The target is the UPF0102 protein GCM10011511_10800 from Bacteroidota: MPSNTEIGSRGEMLAAQWLTKQGFDILKRNFRHGRYEVDIIAGRNAILHFIEVKSRRSITYGHPEESISRKKLEHILQGAAGWLCQWPGYRRVQYDVLAITIRNGAPPEYAFFEDVYL

The starting nanobody, numbered sequentially along its chain: QVQLQESGGGLVQAGGSLRLSCAASGRTSSILVVGWFRKAPGKEREFVAAINWSDGSTYYADSVKGRFAFSRDNAKNTVYLQMNSLKPEDTAVYYCVALARLVSSRSGFSGIFYWGQGTQVTVSS

Backbone model:
């Protein structure tokens, strides 16, 4: 039985692969500022996306769009802002969630929630 | 929603100094960072410097560290770029840029970049 660490590591790998297939340019993985981190920073269509990757073994419960605090989001954007300004081709920044459901005997399922509501 | 107006450009001899200003208006409470980019003929647009609006942290491109200094006047919603020891390769159009929070987004977290019209800096040898 894979550990939670193994599922999380596979989820981030799957996310990067899936996002690349959707036309995203992967700019940074595991970005950290202070005690906050973002799993993936990716660009597409002049938008920088801060993407939280959430992995689950089953679609039994809950959509993953919940539970990031306003303070965390504000801190991440503020802490990353100087770094993001180094990419002058982008016009907007937003926060997204990519949910990946990993099921026995089936391909992974992907749900991409853009500009997640708090 | 945010407007940026640059000023302070001009012609200066190598080794000289200039101070660029960028005045922000509109929804200035939404500003998260203000920065400067430059575009020289035949070159790609280049990051120069940025200041984080909340904590005052500054960021500089390696090519300008030690020569350029970023500051701001909160009362006037204005940032300044003091450019010292100027070199001919600093010749460019300098653009002020702001990253501002887009309040109408679903998350309240999305940001948008606003750009000024640019100010020319020319450094003669």
């Amino acid at each position: 039985m894979p550990s939670n660490t193994e599922i999380g590591s596979r989820g981030e790998m799957l996310a990067a692969q899936w996002l690349t297939k959707q036309g995203f340019d992967i700019l940074k993985r595991n970005f950290r500022h202070g005690r906050y981190e973002v799993d993936i920073i990716a660009g597409r269509n002049a938008i920088l996306h801060f993407i939280e990757v959430k992995s689950r073994r089953s679609i039994t419960y809950g959509h993953p769009e919940e539970s990031i605090s306003r303070k965390k989001l504000e801190h991440i954007l503020q802490g990353a802002a100087g770094w993001l300004c180094q990419w002058p081709g982008y016009r907007r920044v937003q926060y997204d969630v990519l949910a990946i459901t990993i099921r026995n005997g089936a391909p992974p399922e992907y749900a991409f929630f853009e500009d997640v509501y708090l | 929603q945010v407007q940026l107006q640059e000023s302070g450009g001009g012609l200066v001899q190598a080794g000289g100094s200039l101070r660029l200003s960028c005045a922000a208006s509109g929804r200035t409470s939404s500003i998260l960072v203000v920065g400067w980019f430059r575009k020289a003929p035949g070159k790609e647009r280049e990051f120069v410097a940025a200041i984080n609006w909340s904590d005052g942290s500054t960021y500089y491109a390696d090519s300008v560290k030690g020569r350029f200094a970023f500051s701001r006047d909160n009362a006037k919603n204005t940032v300044y770029l003091q450019m010292n020891s100027l070199k001919p390769e600093d010749t460019a159009v300098y653009y002020c840029v702001a990253l501002a929070r887009l309040v109408s987004s679903r998350s309240g977290f999305s940001g948008i970049f606003y750009w000024g019209q640019g100010t020319q800096v020319t450094v003669s040898s």

All structures and effects on binding here are a prediction model's educated guesses, not measurements.

Is V33M/S105K/F109M a mutant I'd regret ordering? In CDR1, V33 rests on target A81; in CDR3, S105 grazes target D115 and F109 lies against target L73 and E74. Not really: predicted binding is about unchanged, and the starting design remains the running best. M33 adds target Q78, K105 brushes target Y117, and M109 meets target L73, L77 and L118. Methionine plausibly preserves the hydrophobic contact of phenylalanine.

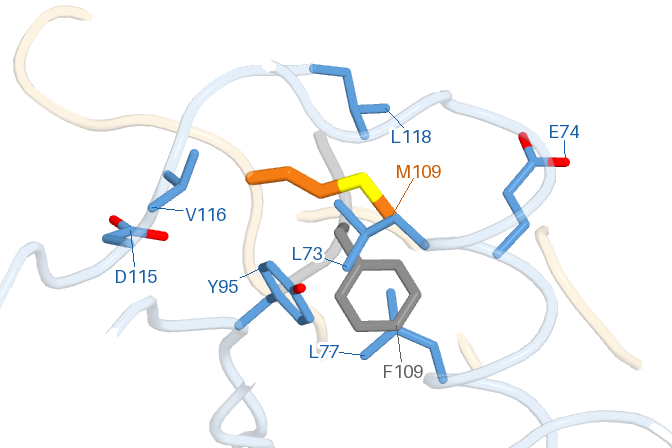
F109M near target L73, E74, L77 and L118, with the old side chain gray, the new one orange and target residues blue. Dashes in these pictures mark polar contacts in a single prediction; the description keeps to bonds found in a majority of the models.

Relative to the running best, is L102W/R106L/S110Q a tighter or a looser binder? In CDR3, L102 skims target R92, R106 leans on target Y117, and S110 hydrogen-bonds to target D115. Looser, by prediction. The model cannot place this mutant reliably, so there are no new contacts to explain the loss or single out a mutation.

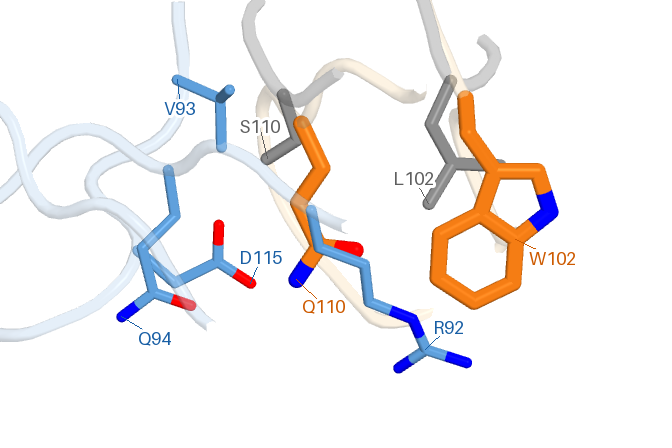
S110Q and L102W near target R92, V93, Q94 and D115.

What does G111R do to affinity? This CDR3 glycine makes a backbone hydrogen bond with target V93. Predicted affinity falls, and no dependable complex emerges. A charged side chain may be unwelcome beside the target's nonpolar V93 and positive R91 and R92.

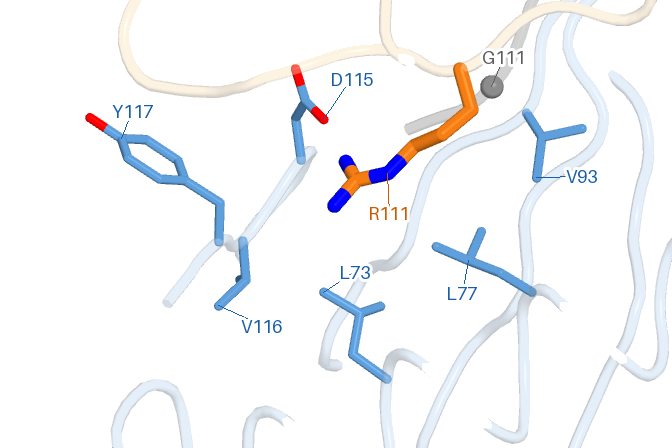
G111R near target L73, L77 and V93.

Would I regret ordering L102R/G111E/F113N? Besides L102 and G111, this changes F113 in CDR3, which covers target Y90, R91 and V93 and bonds to R91 backbone to backbone. Probably: predicted binding worsens, again without a trustworthy placement. Both charges have now fared poorly at binder position 111, though losing the F113 ring or introducing R102 could also be responsible.

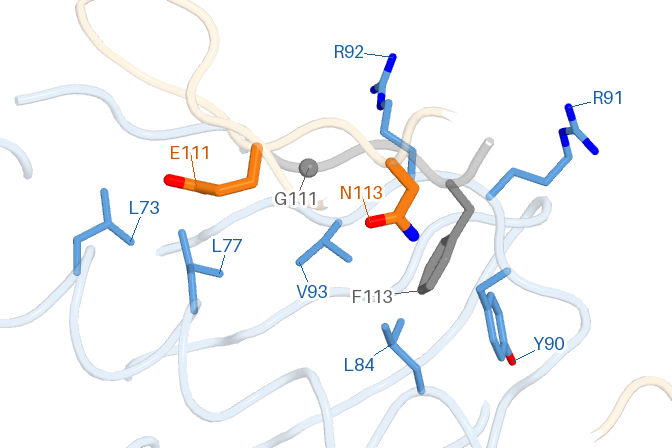
F113N and G111E near target L84, Y90, R91 and V93.

Is N52T/R106K/S107N tighter or looser than the running best? N52 in CDR2 hydrogen-bonds to the backbone of target Q78, R106 contacts target Y117, and S107 in CDR3 hydrogen-bonds to target D115. Neither: computed affinity is similar. T52 rests against target Q78, K106 finds no lasting partner, and N107 only brushes target R92, D115 and Y117. The original hydrogen bonds seem dispensable here.

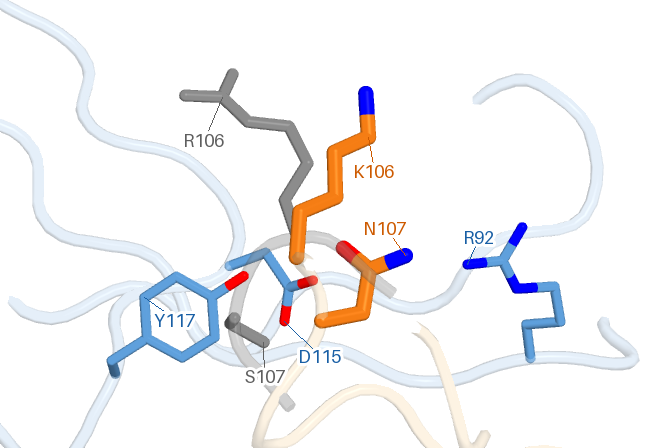
S107N and R106K near target R92, D115 and Y117, with the old binder overlaid on the new pose.

How does S110T affect affinity? The binder's serine hydrogen-bonds to target D115. Predicted affinity holds steady. Threonine keeps the bond and adds contact with target R92, while framework R45 loses target P88. Retaining the hydroxyl probably makes this a mild change.

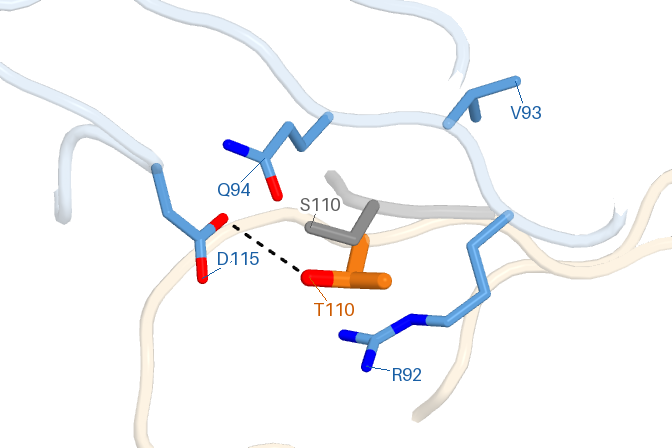
S110T near target R92 and D115.

Would ordering V33A/Y59W/G108I be a cause for regret? V33 touches target A81, Y59 in CDR2 lies on target G82, and G108 in CDR3 has no consistent partner. No, predicted binding improves, and this becomes the running best. A33 still meets target A81, W59 spreads across target H33, G82 and W83, and I108 reaches target R70, L73 and L118. Burying more nonpolar surface probably helps, but the mutations share the credit.

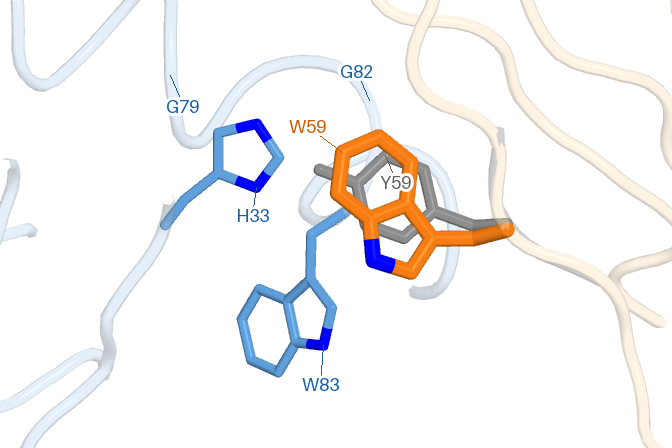
Y59W near target H33, G82 and W83, with the old binder overlaid on the new pose.

Does N52S bind more tightly or more loosely than the running best? The binder's asparagine hydrogen-bonds to the backbone of target Q78. Neither, according to the model, so N52 stays. The shorter serine only grazes target Q78 and G82, and the backbone bond to target V93 passes from binder G111 to F109. Gains and losses may cancel.

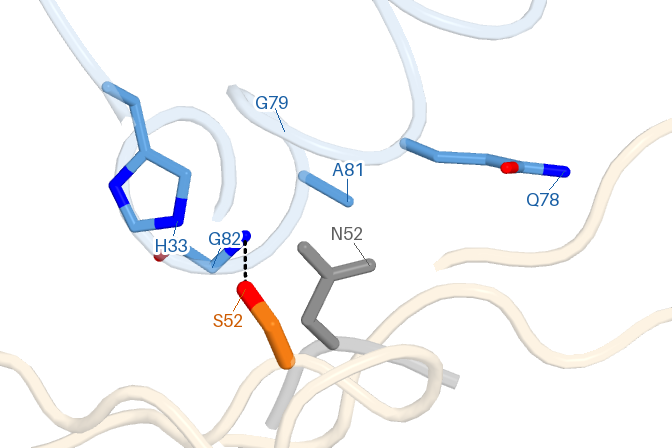
N52S near target Q78 and G82.

What does G111L do to affinity? In the running best, G111 still holds target V93 through its backbone. It raises predicted affinity, and L111 is carried forward. Leucine nestles against target R91 and V93 and makes a backbone bond to R91, while binder F109 takes over the bond to V93 and gains target Y117. Given the earlier results with arginine and glutamate, this site seems to welcome bulk that is nonpolar.

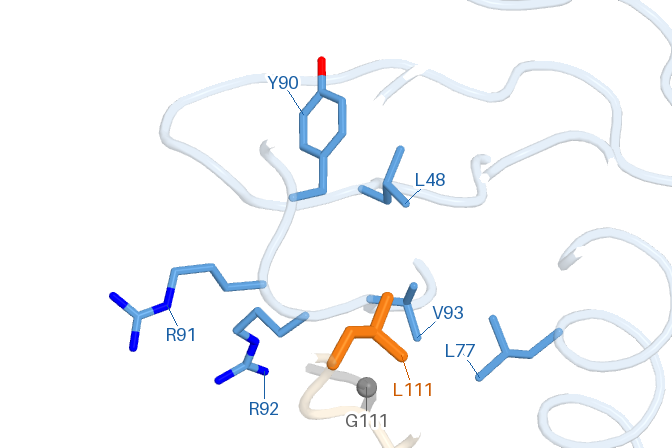
G111L near target R91, R92 and V93.

Might I regret ordering F109L/L111S/F113L? F109 spans target R70, L73, V93 and Y117, L111 sits against target R91 and V93, and F113 now touches target P88. Probably, as predicted binding weakens. L109 contacts target L73, E74 and L77 but lacks the backbone bond to V93, S111 makes only glancing contacts, and L113 keeps target P88. A looser hold on the target strand around V93 is the likely cost.

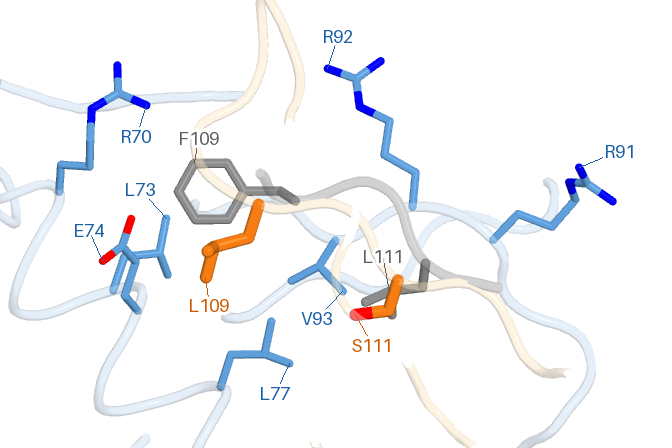
F109L and L111S near target L73, E74, L77, R91 and V93.

Is A33F/S57L/W59Y tighter or looser than the running best? A33 meets target A81, S57 in CDR2 skims target H33, and W59 covers target H33, G82 and W83. Much looser, the model predicts. F33 touches target A81 and C85, L57 has no stable partner, and Y59 retains only target G82. The nanobody shifts, and its D55 loses a hydrogen bond to target H33. Crowding by F33, the smaller ring of Y59, or both could be to blame.

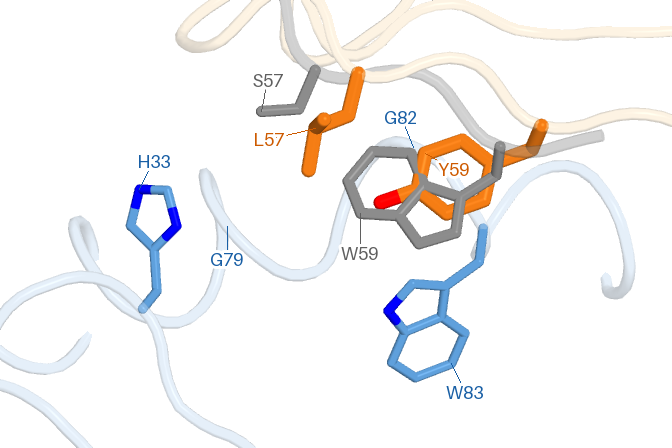
W59Y and S57L near target H33, G82 and W83.

What happens to affinity with L32I? This CDR1 leucine lies against target L77. Nothing meaningful in the prediction, so L32 stays. Isoleucine keeps target L77 and adds A81, while binder F109 trades target Y117 for E74 and L77. The two similar side chains appear interchangeable here.

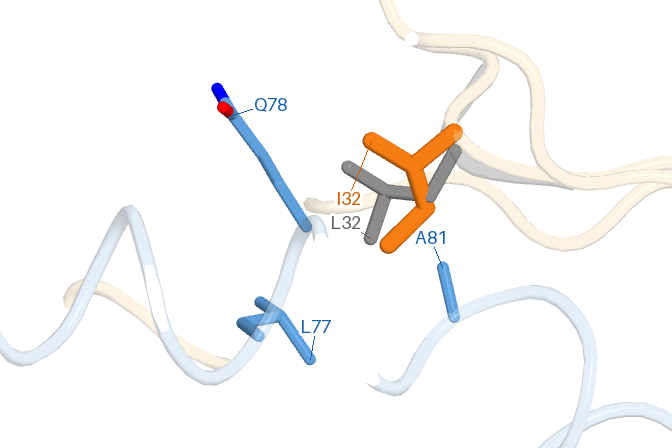
L32I near target L77, Q78 and A81.

Is N52F/W59M/F113V an order I'd regret? N52 now hydrogen-bonds to the backbone of target G79 and G82, W59 covers target H33, G82 and W83, and F113 touches target P88. Very probably: predicted binding is far worse. The nanobody docks differently, with F52 on target L77, M59 on target Q78, and V113 against target W83, L84 and R91. Phenylalanine cannot make the side-chain hydrogen bonds of asparagine, and losing these along with the tryptophan may unseat CDR2.

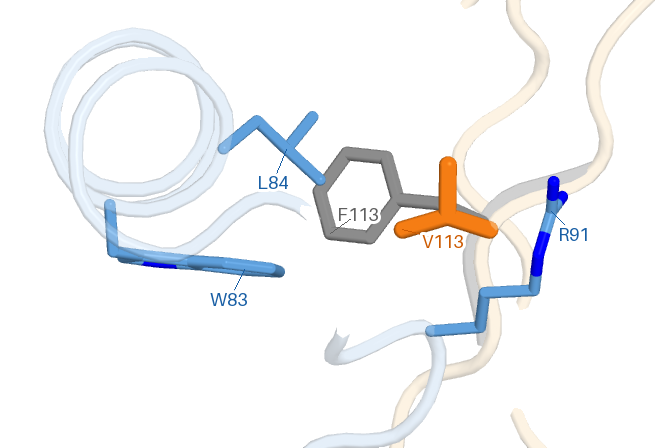
F113V near target W83, L84 and R91, with the old binder overlaid on the new pose.

Against the running best, is L32I/N52S/R101L tighter or looser? L32 contacts target L77 and N52 bonds to the backbone of target G79 and G82. R101 in CDR3, originally salt-bridged to target E74, now only grazes target Q78. Tighter, by prediction, making this the running best. I32 meets target A81, L101 takes up target L77, and S52 bonds to the backbone of target G79, A81 and G82. Binder S54 also gains a bond to the backbone of target Q78. L32I and N52S were each neutral alone, the latter in an earlier design, so the gain may come from replacing a little-used charge with leucine or from the combination.

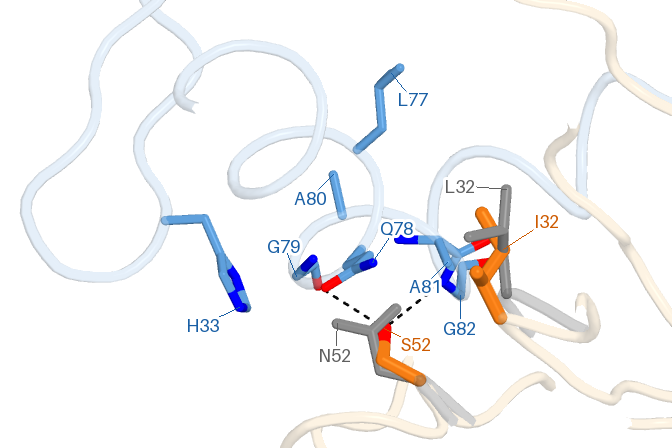
N52S and L32I near target L77, G79, A81 and G82.

What does S52N/F109N/F113L do to affinity? S52 bonds to the backbone of target G79, A81 and G82, F109 spans target R70, L73, E74, L77, V93 and Y117, and F113 touches target C85 and P88. Predicted affinity drops sharply. N109 keeps only the backbone bond to target V93, N52 misses target A81, and L113 loses target C85. Replacing a broadly buried ring with a small polar group is the likeliest cause, though it is not tested alone.

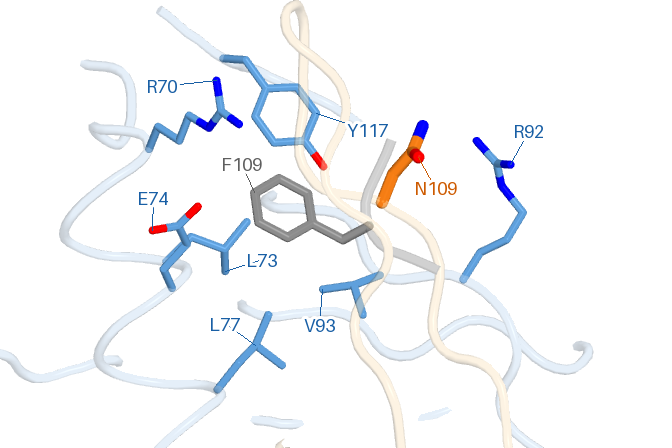
F109N near target R70, L73, E74, L77, V93 and Y117.

Would I come to regret ordering I32L/S54N/L111V? I32 meets target A81, S54 in CDR2 bonds to the backbone of target Q78, and L111 contacts target Y90, R91 and V93. Probably: computed binding is weaker. L32 touches target L77 and A81, N54 loses its hydrogen bond, and V111 no longer reaches target Y90. Since L32I made little difference alone, the other two mutations are the stronger suspects.

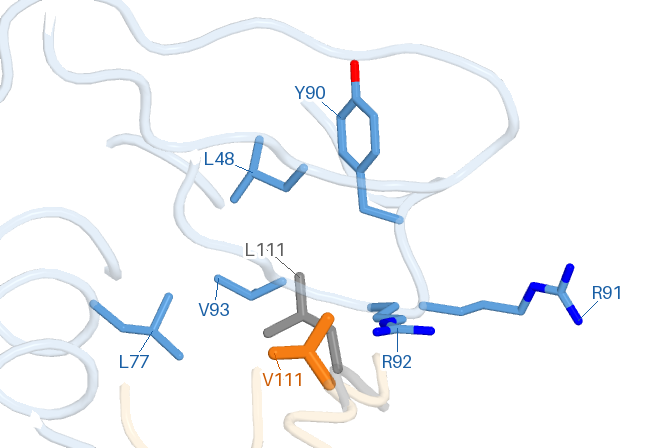
L111V near target Y90, R91 and V93.

Is S52N/W59Y/L111A a tighter or a looser binder than the running best? S52 bonds to the backbone of target G79, A81 and G82, W59 covers target H33, A80, G82 and W83, and L111 contacts target Y90, R91 and V93. Far looser, in the prediction. N52 bonds to the backbone of target Q78 and G79, Y59 keeps only target G82, and A111 only target V93. Shrinking hydrophobic contacts in both CDR2 and CDR3 probably explains much of the drop.

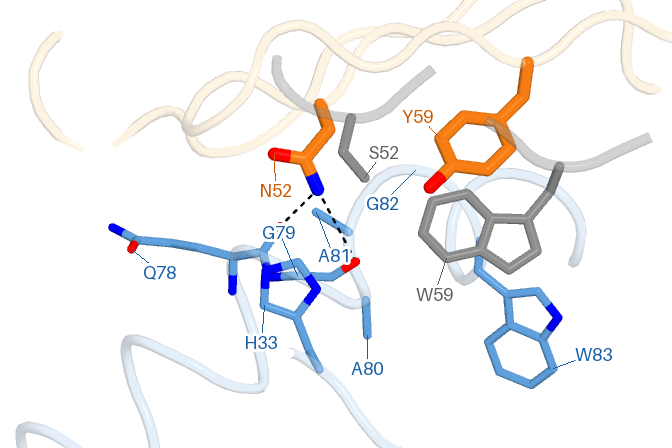
S52N and W59Y near target H33, Q78, G79, G82 and W83.

The best design overall carries L32I/V33A/N52S/Y59W/R101L/G108I/G111L and is predicted to bind far better than the starting nanobody, with a confidently modelled interface: QVQLQESGGGLVQAGGSLRLSCAASGRTSSIIAVGWFRKAPGKEREFVAAISWSDGSTWYADSVKGRFAFSRDNAKNTVYLQMNSLKPEDTAVYYCVALALLVSSRSIFSLIFYWGQGTQVTVSS

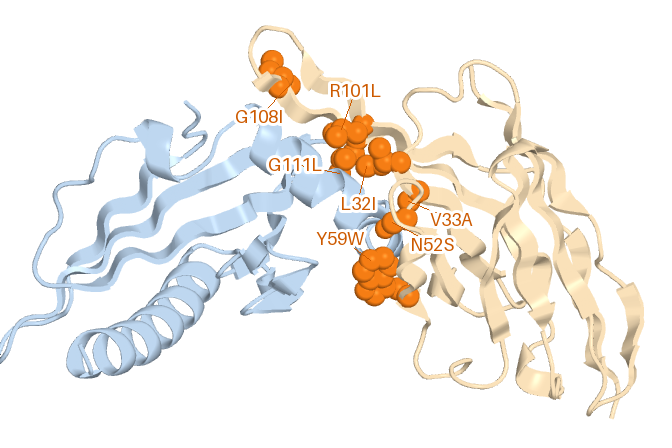
The final complex, with the target pale blue, the binder pale orange and the side chains that differ from the start as orange spheres.

The predictions favor a binder that covers the target's helical surface from R70 to Q86 with mostly nonpolar side chains and pairs its backbone with target R91 and V93. In CDR3, they favor a large hydrophobic residue at 109, preferably phenylalanine, over target L73, L77 and V93, and leucine at 111 against target Y90, R91 and V93. G111L is the only mutation shown to help by itself. Binder L101 against target L77, I108 beside target R92, and F113 on target C85 and P88 complete the loop's main nonpolar contacts.

In CDR2, the model prefers tryptophan at 59 over target H33, G82 and W83; every mutant that removes it is far worse, although each has other changes too. Small serines at 52 and 54 suit the exposed backbone of target Q78 to G82, and binder D55 hydrogen-bonds to target H33. Binder I32 and A33 fit against target A81, while framework F37, F47 and W115 together cover target C85, Q86 and P88.

The predictions argue against charge at binder position 111 and, on the evidence of combined mutations, against shrinking L111, making 109 polar, replacing F113, or putting bulky rings at 33 or 52.